Biochemist: The target is a YdhG-like domain-containing protein, and the binder is an antibody Fv, numbered sequentially along each chain.

Target: MTTVADYVASLQPPLRQLAEQLCALVDDALPEATGALWHGHPTWSLGERPGRRPVCLVKAHTSSVTFGLWRGKEVSDGSGRLRAGSRAMASVKLGDTSDLDHTLFTDWLRQAYSLEAK

Starting design: VH: EVQLVQSGAEVKKPGSSVKVSCKASGGTLYPYRISWVRQAPGQGLEWMGVILPLIDRTNYAQKFQGRVTITADESTSTAYMELSSLRSEDTAVYYCARHERTDSSRYAIAYWGQGTLVTVSS VL: NFMLTQPHSVSESPGKTVTISCTRSSGFIERNSVQWYQQRPGSAPTTVIYDDSNRPSGVPDRFSGSIDSSSNSASLTISGLKTEDEADYYCQSDDKSRIIYVFGGGTKLTVL

Predicted structure:
């Protein structure tokens, strides 16, 4: 497994469809970033190598997908869906495509990009 | 296998508008990009614009800015292209084309619609 | 933005090899992926090469794609030419924003 596409293809439904849409959304929202596998899951980064100046990640578990932002605690989130994690991170867990909010997630991603690009 | 099925041929008068549909069978539009590409008789392929359904973003070739509108309806898995203020030089076959992500930030057209002939004549 | 320039036509005999060039006028060819499409008369285009050199399932391995950074060009090479290869061929690439797409002018391949 060497690519983001391979990672998504390895998932079982319904997580495969969810991850496919989420990874596509991240690619569309972060044209400045490079998506690659880092620590075994998709990670979008601004640096010259995967994981350098990271912005966000997508990680599948048994029944859910985690969408995480490295600077997520600094992201303005009126919805309350971001859950604070370790260090500066915040994330949301998603079960299927009905949990996607394309406008909200795009806003989160643009904020996270701006924070990391400074 | 995905098929892109377009609406039928149309004959239009100059100054009018045309709206061509493109339905994706057996799939969703959301993770994919949809371009519209036209081909005048005996001419090459000309990109008109693209829609990114996930973020509801469109981008148009400068030549068509102001005359073309591309939309998508995920509930019916259908994309649309509307071209207004038609002229005889708009006579062409209009194709929809679905881009697939081949890796992060890499896209290639994997599926083409069958084409829709639009004839603009008095 | 940029242009992709192709020869208007090429011809070659069955069994021989032909190469169709695609030169990018500005920016760097190697920084954006290049696709190649085949279009037979009366038909929609079909993809024969994507991401510079990859073949979709069902495309014969006698079709190959390459990039030459020094001339800022891409090439489609068809070896072992068959009469069924007679078609128009288009290259396509995108800009750095990846939301502007450009087709080359097209090349008519005649197999004589």
């Amino acid at each position: 497994m060497t690519t983001v596409a391979d990672y998504v293809a390895s998932l079982q439904p319904p997580l495969r469809q969810l991850a496919e849409q989420l990874c596509a959304l991240v690619d569309d929202a972060l044209p400045e970033a490079t998506g690659a596998l880092w620590h075994g899951h998709p990670t979008w980064s601004l640096g010259e190598r995967p994981g350098r100046r990271p912005v966000c990640l997508v990680k599948a578990h048994t029944s859910s997908v985690t969408f995480g932002l490295w600077r997520g605690k600094e992201v303005s989130d009126g919805s309350g869906r971001l859950r604070a994690g370790s260090r500066a991170m915040a994330s949301v867990k998603l079960g299927d495509t009905s949990d996607l909010d394309h406008t909200l997630f795009t806003d989160w991603l643009r904020q996270a990009y701006s924070l990391e690009a400074k | 296998e995905v098929q892109l099925v377009q609406s039928g041929a149309e004959v239009k008068k100059p100054g009018s508008s045309v709206k061509v549909s493109c339905k994706a069978s057996g799939g969703t539009l959301y993770p994919y990009r949809i371009s519209w590409v036209r081909q005048a008789p005996g001419q090459g392929l000309e990109w008109m614009g693209v829609i990114l359904p996930l973020i509801d973003r469109t981008n148009y070739a400068q030549k068509f800015q102001g005359r073309v509108t591309i939309t998508a309806d995920e509930s019916t898995s259908t994309a649309y292209m509307e071209l207004s203020s038609l002229r005889s030089e708009d006579t062409a076959v209009y194709y929809c084309a679905r881009h697939e992500r081949t890796d992060s930030s890499r896209y290639a057209i994997a599926y083409w619609g069958q084409g829709t002939l639009v004839t603009v004549s008095s | 933005n940029f242009m992709l320039t192709q020869p208007h036509s090429v011809s070659e005999s069955p069994g021989k090899t032909v190469t169709i060039s695609c030169t990018r006028s500005s920016g760097f060819i190697e920084r954006n992926s290049v696709q190649w499409y085949q279009q037979r008369p009366g038909s929609a285009p079909t993809t024969v090469i994507y991401d510079d050199s990859n073949r979709p399932s069902g495309v014969p391995d006698r079709f190959s794609g390459s990039i030459d950074s020094s001339s800022n060009s891409a090439s489609l090479t068809i070896s072992g030419l068959k009469t069924e290869d007679e078609a128009d061929y288009y290259c396509q690439s995108d800009d750095k924003s990846r939301i502007i797409y450009v087709f080359g002018g097209g090349t008519k391949l005649t197999v004589l």

How does the antibody sit?

Structural biologist: Every structure and every effect on binding here is computed, not measured. The heavy chain lies across a target helix. Heavy Arg33 forms a salt bridge with target Asp28, which also touches heavy Leu52 and Ile55 and hydrogen-bonds to heavy Tyr107. Next door, target Asp27 pairs with heavy Arg101 and hydrogen-bonds to heavy Ser104. Heavy Tyr30 and Leu54 rest against target Gln21 and His102.

Biochemist: Call the best design at each stage the parent. What does heavy P31T+R33K, in CDR-H1, do?

Structural biologist: It causes a large predicted loss. In the parent, heavy Pro31 lies against target Glu20 while heavy Arg33 pairs with target Asp28. The mutant cannot be placed reliably on the target. Lysine keeps the charge but lacks arginine's forked hydrogen-bonding group, and threonine may loosen the loop, so either could be responsible.

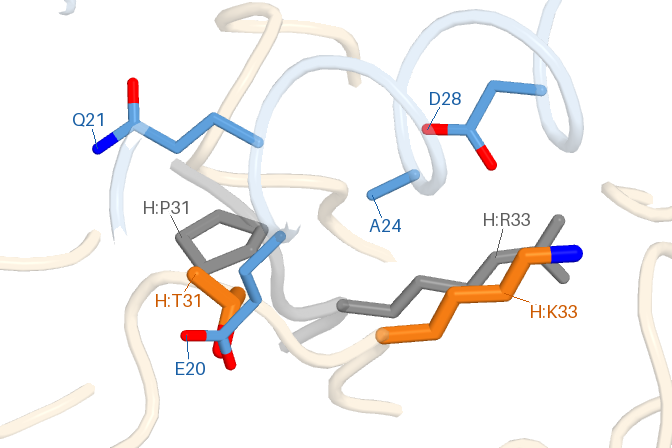
Heavy P31T+R33K near target Glu20, Gln21, Ala24 and Asp28, with old side chains gray, new ones orange and target residues blue. The close-ups each come from a single predicted structure, whose polar contacts are dashed; the discussion ignores those that don't recur across predictions.

Biochemist: And heavy Y32F+R106Y with light E30G?

Structural biologist: Again the predicted loss is large. Heavy Tyr32 only grazes target Glu20, and the other two residues have no lasting contact. The mutant's placement is uncertain, and those sparse contacts don't explain why.

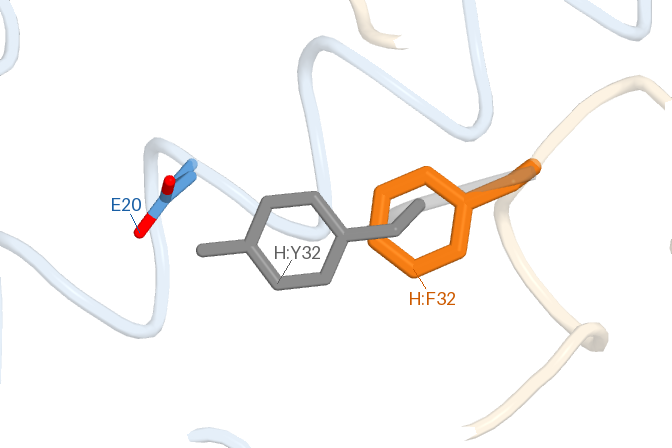
Heavy Y32F beside target Glu20.

Biochemist: What about heavy D103G with light N32S+D95E?

Structural biologist: That is a predicted gain, and it becomes the parent. Heavy Asp103 in CDR-H3 rests on target Thr3, whereas glycine just brushes target Asp27. The hydrogen bond to that aspartate passes from heavy Ser104 to Ser105. Neither changed light residue holds the target, but light Ser97 and Ile99 now meet target Glu32 and Pro31, respectively. The loops may settle differently, though no single change can take the credit.

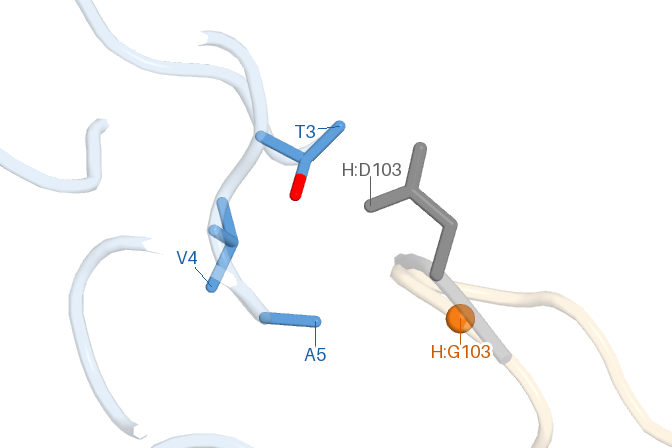
Heavy D103G with target Thr3, Val4 and Ala5.

Biochemist: How does heavy I55H+G103N compare?

Structural biologist: It shows a large predicted loss. Heavy Ile55 in CDR-H2 sits against target Asp28 and Thr106, and heavy Gly103 hardly touches anything. No dependable arrangement emerges for the mutant. A polar ring may fit the isoleucine's space poorly, or asparagine may restrict CDR-H3.

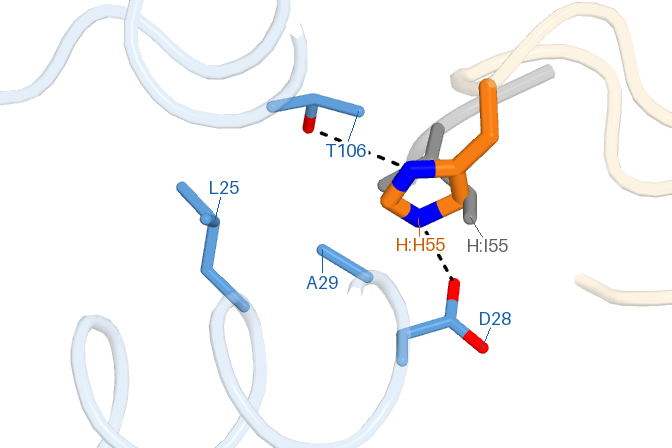
Heavy I55H among target Leu25, Asp28, Ala29 and Thr106.

Biochemist: Take heavy L52Q+I55V with light K96L.

Structural biologist: A large loss is predicted, with no trustworthy placement. The heavy changes make the parent's cover over target Asp28 smaller and more polar. In CDR-L3, light Lys96 hydrogen-bonds to the backbone of target Pro31 and Ala33, which a leucine side chain cannot do. Any of these could matter.

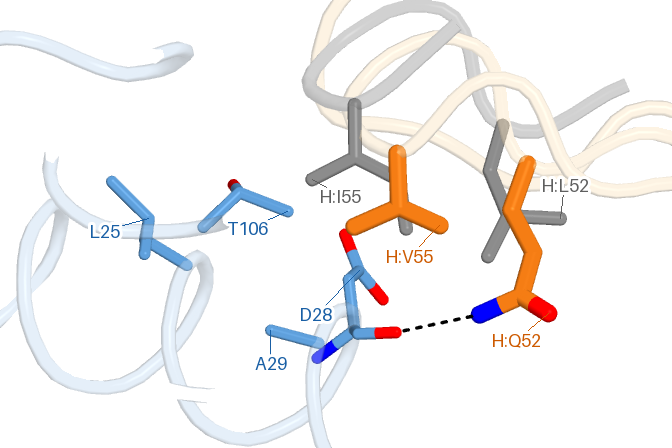
Heavy L52Q+I55V near target Leu25, Asp28, Ala29 and Thr106.

Biochemist: What happens with heavy I55L and light S97Y?

Structural biologist: The pair brings a large predicted loss. Leucine is as greasy as isoleucine but branches differently, which may spoil the fit against target Asp28 and Thr106. Tyrosine might crowd target Glu32, where light Ser97 rests. The mutant's position is too uncertain to tell.

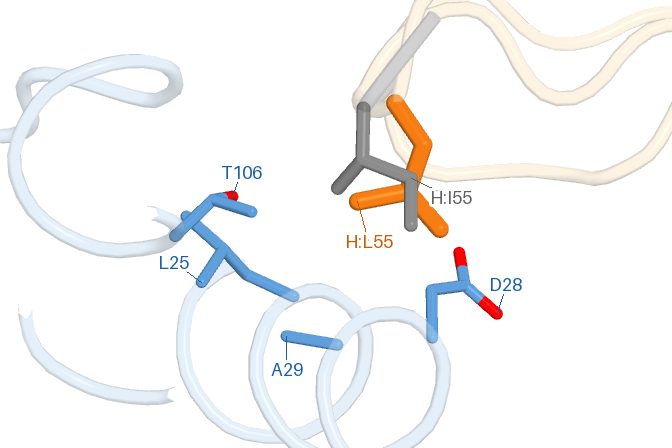
Heavy I55L beside target Leu25, Asp28, Ala29 and Thr106.

Biochemist: And heavy L54V+I55S with light S97Y?

Structural biologist: This too is a large predicted loss, without a settled pose. Shortening heavy Leu54 and Ile55 probably removes packing against target His102, Asp28 and Thr106. Light S97Y recurs, but never alone, so its share is unclear.

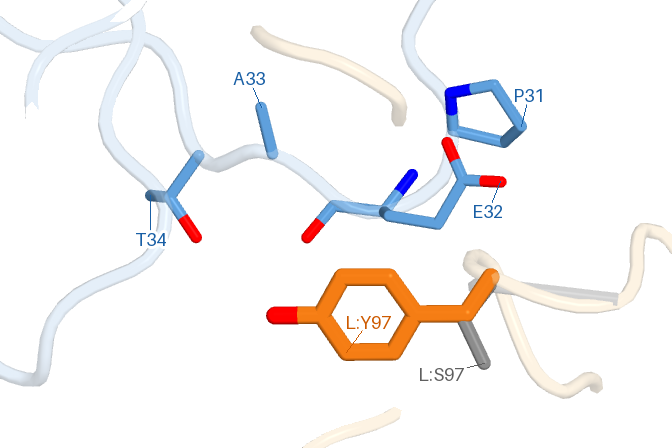
Light S97Y near target Pro31, Glu32, Ala33 and Thr34, with the mutant laid onto the parent's pose.

Biochemist: What comes of heavy L29F+G103D?

Structural biologist: A large predicted gain makes this the new parent. Unlike the glycine, heavy Asp103 lies against target Thr3 and hydrogen-bonds to the backbone of target Val4 and Ala5. Those residues begin a helix, where exposed amide groups generally welcome a carboxylate. Heavy Ser104 also gains bonds to target Asp27 and Trp44. Heavy position 29 has no stable contact before or after, though phenylalanine could help shape CDR-H1.

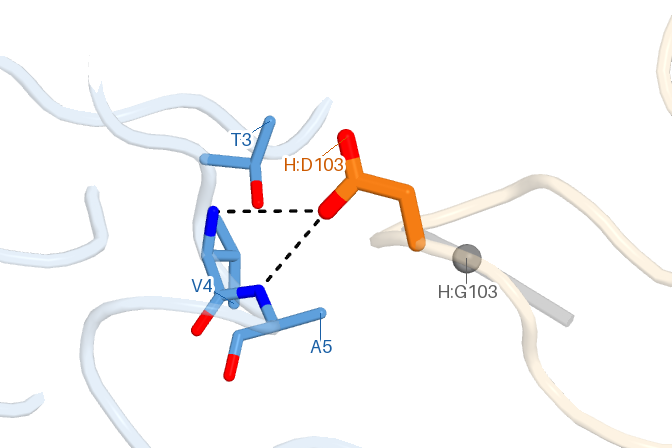
Heavy G103D with target Thr3, Val4 and Ala5.

Biochemist: How about heavy R101G+D103T+Y107F, all in CDR-H3?

Structural biologist: The prediction is a large loss. Glycine gives up heavy Arg101's salt bridges to target Glu20 and Asp27 and its packing along the helix. Heavy Thr103 touches target Val4 without the aspartate's backbone bonds, and heavy Phe107 loses the tyrosine's faint contacts. The antibody shifts and heavy Arg106 pairs with target Asp27, apparently without making up the difference.

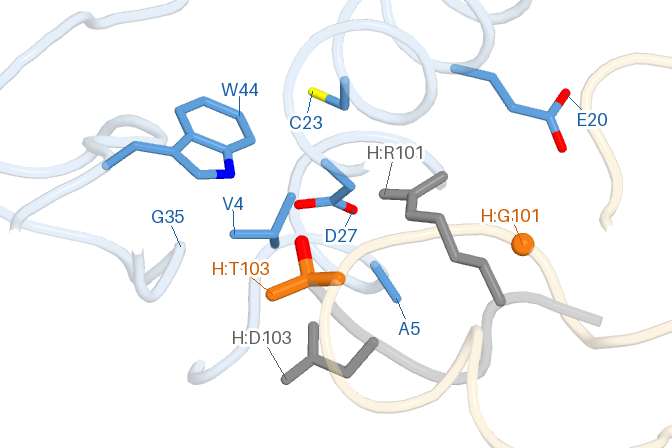
Heavy R101G+D103T with target residues including Val4, Ala5, Glu20 and Asp27.

Biochemist: What does heavy L52N with light K96L give?

Structural biologist: It gives a large predicted loss, and no clear placement. Light Lys96 only skims target Pro31 in this parent, while heavy Leu52 still presses on target Asp28. That hints at a need for nonpolar packing at heavy position 52, but doesn't isolate it.

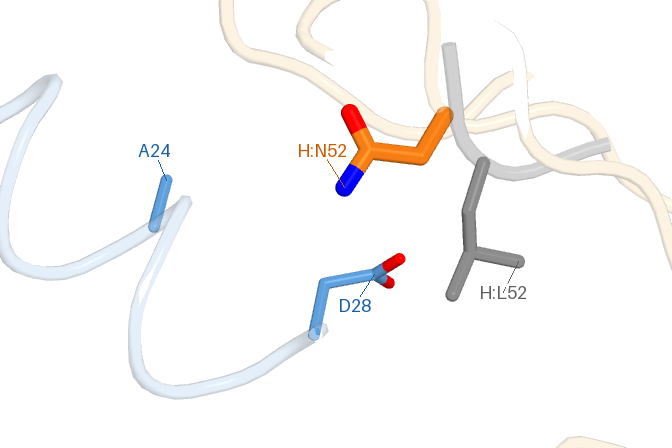
Heavy L52N beside target Ala24 and Asp28.

Biochemist: And heavy R33N with light K96V?

Structural biologist: Another large loss is predicted. The mutant's contacts are unresolved, but a short, neutral asparagine cannot reproduce heavy Arg33's salt bridge to target Asp28. That seems a likelier cause than losing light Lys96's faint touch on target Pro31.

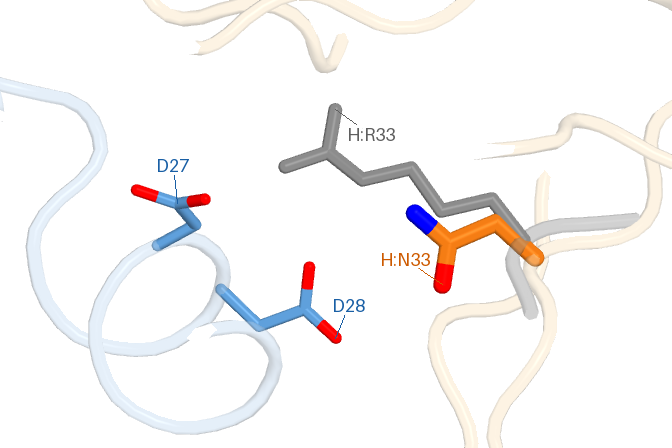
Heavy R33N near target Asp27 and Asp28, with the mutant laid onto the parent's pose.

Biochemist: Where does heavy I34N+D103G fall?

Structural biologist: It yields a predicted gain and is carried forward. Heavy Gly103 trades the aspartate's contacts for a backbone-to-backbone hydrogen bond with target Ala5. Heavy Arg101 leaves target Ala24 for Val4 and Ala5, and heavy Pro31 meets target Gln21, although heavy Ser104 releases target Asp27 and Gly35. Glycine may let the loop lie closer. Heavy position 34 stays off the interface, so any contribution from it is presumably indirect.

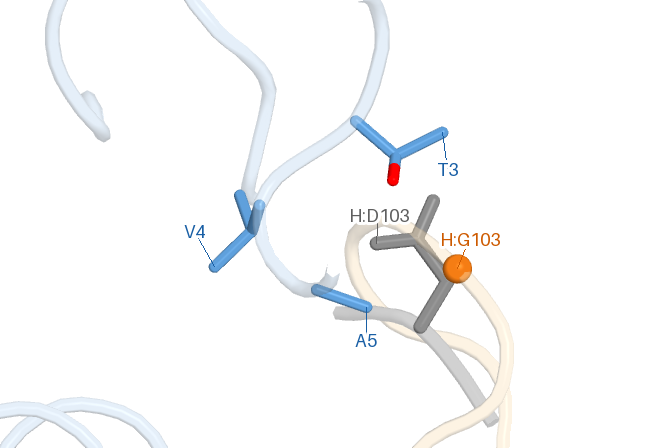
Heavy D103G alongside target Thr3, Val4 and Ala5.

Biochemist: What about heavy Y30G+H99S+Y107F?

Structural biologist: Here there is a predicted loss. Heavy Tyr30's packing on target His102 gives way to a glancing contact with target Glu20. Heavy Phe107 still lies against target Asp27 but lacks the hydroxyl that bonds to it. Heavy position 99 has no steady contact either way. Heavy Arg101 also slips off target Ala5 and Cys23, so several costs may add up.

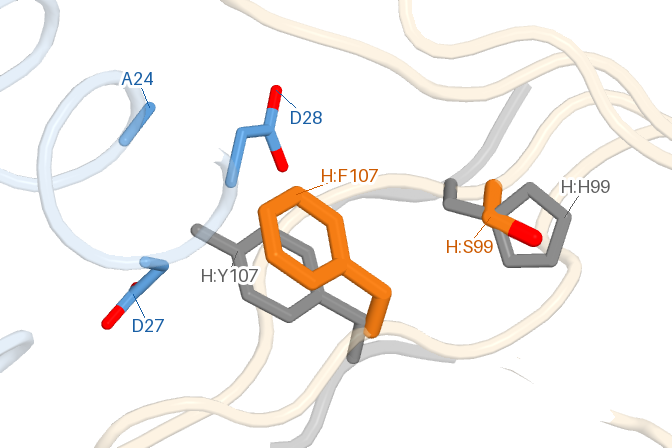
Heavy H99S+Y107F near target Ala24, Asp27 and Asp28.

Biochemist: How does heavy S104M with light S97M fare?

Structural biologist: It suffers a large predicted loss. Heavy Ser104 bonds to the backbone of target Val4 and nestles against target Ala36, while methionine makes no lasting contact, perhaps for lack of room. Light Met97 reaches target Glu32, where the serine only grazes target Pro31, but the antibody shifts and heavy Arg101 loses its hold on target Val4 and Ala5.

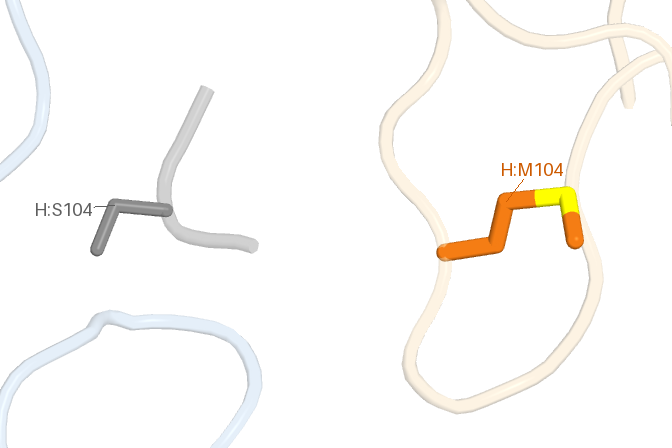
Heavy S104M with the parent laid onto the mutant's pose and no target residue close enough to draw.

Biochemist: And heavy Y30N+S104V?

Structural biologist: The result is a large predicted loss. Heavy Asn30 loses the tyrosine's contact with target His102. Heavy Val104 touches target Val4 and Gly35 but lacks the serine's hydrogen bond, and heavy Arg101 again leaves target Val4 and Ala5. New contacts, including heavy Phe29 on target Gln21, seem not to compensate.

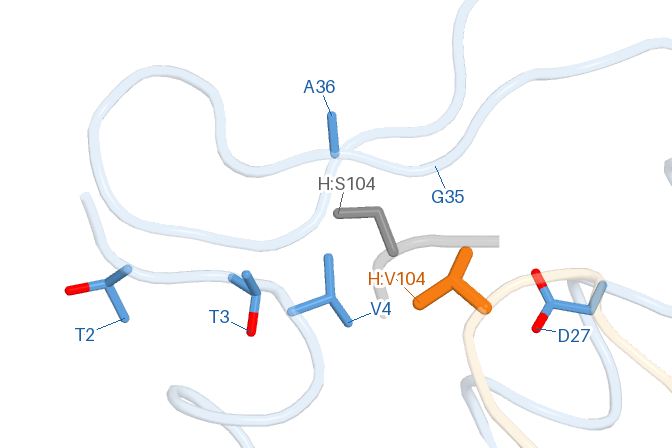
Heavy S104V among target residues including Val4, Asp27, Gly35 and Ala36.

Biochemist: Which design comes out best overall?

Structural biologist: The one with heavy L29F+I34N+D103G and light N32S+D95E. It shows a large predicted gain over the start, with a confidently modelled interface.

Its sequence is: VH: EVQLVQSGAEVKKPGSSVKVSCKASGGTFYPYRNSWVRQAPGQGLEWMGVILPLIDRTNYAQKFQGRVTITADESTSTAYMELSSLRSEDTAVYYCARHERTGSSRYAIAYWGQGTLVTVSS VL: NFMLTQPHSVSESPGKTVTISCTRSSGFIERSSVQWYQQRPGSAPTTVIYDDSNRPSGVPDRFSGSIDSSSNSASLTISGLKTEDEADYYCQSDEKSRIIYVFGGGTKLTVL

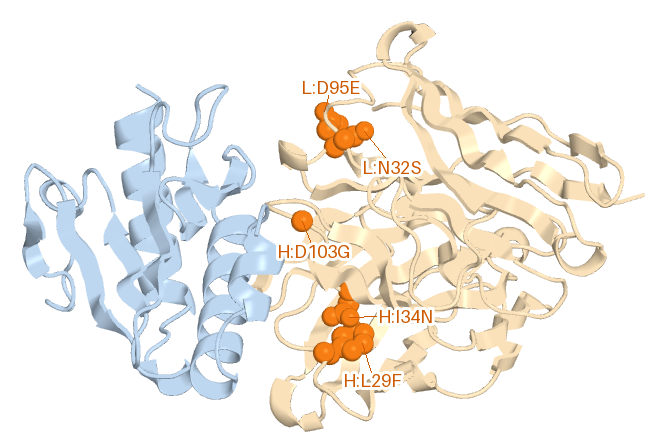
The whole final complex, with the target pale blue, the binder pale orange and side chains that differ from the start as orange spheres.

Biochemist: So what does this target want from a binder?

Structural biologist: The predictions favor an arginine for each of two adjacent acids: heavy Arg33 for target Asp28 and heavy Arg101 for target Asp27, which also takes hydrogen bonds from heavy Ser105 and Tyr107. Around them they favor aliphatic packing on the helix from heavy Leu52, Leu54 and Ile55, and an aromatic heavy Tyr30 against target His102.

Near target Val4 and Ala5, they favor small residues that bond to backbone: serine at heavy 104, and glycine or aspartate at heavy 103, depending on the accompanying changes. Light Lys96 and Ile99 add a hold on the loop around target Pro31.

Since the changes come in groups, these preferences are inferences. They argue against replacing either arginine, reshaping the CDR-H2 patch or making it polar, stripping the hydroxyl from heavy Tyr107, making light Lys96 hydrophobic, or adding bulk at heavy Ser104 or light Ser97.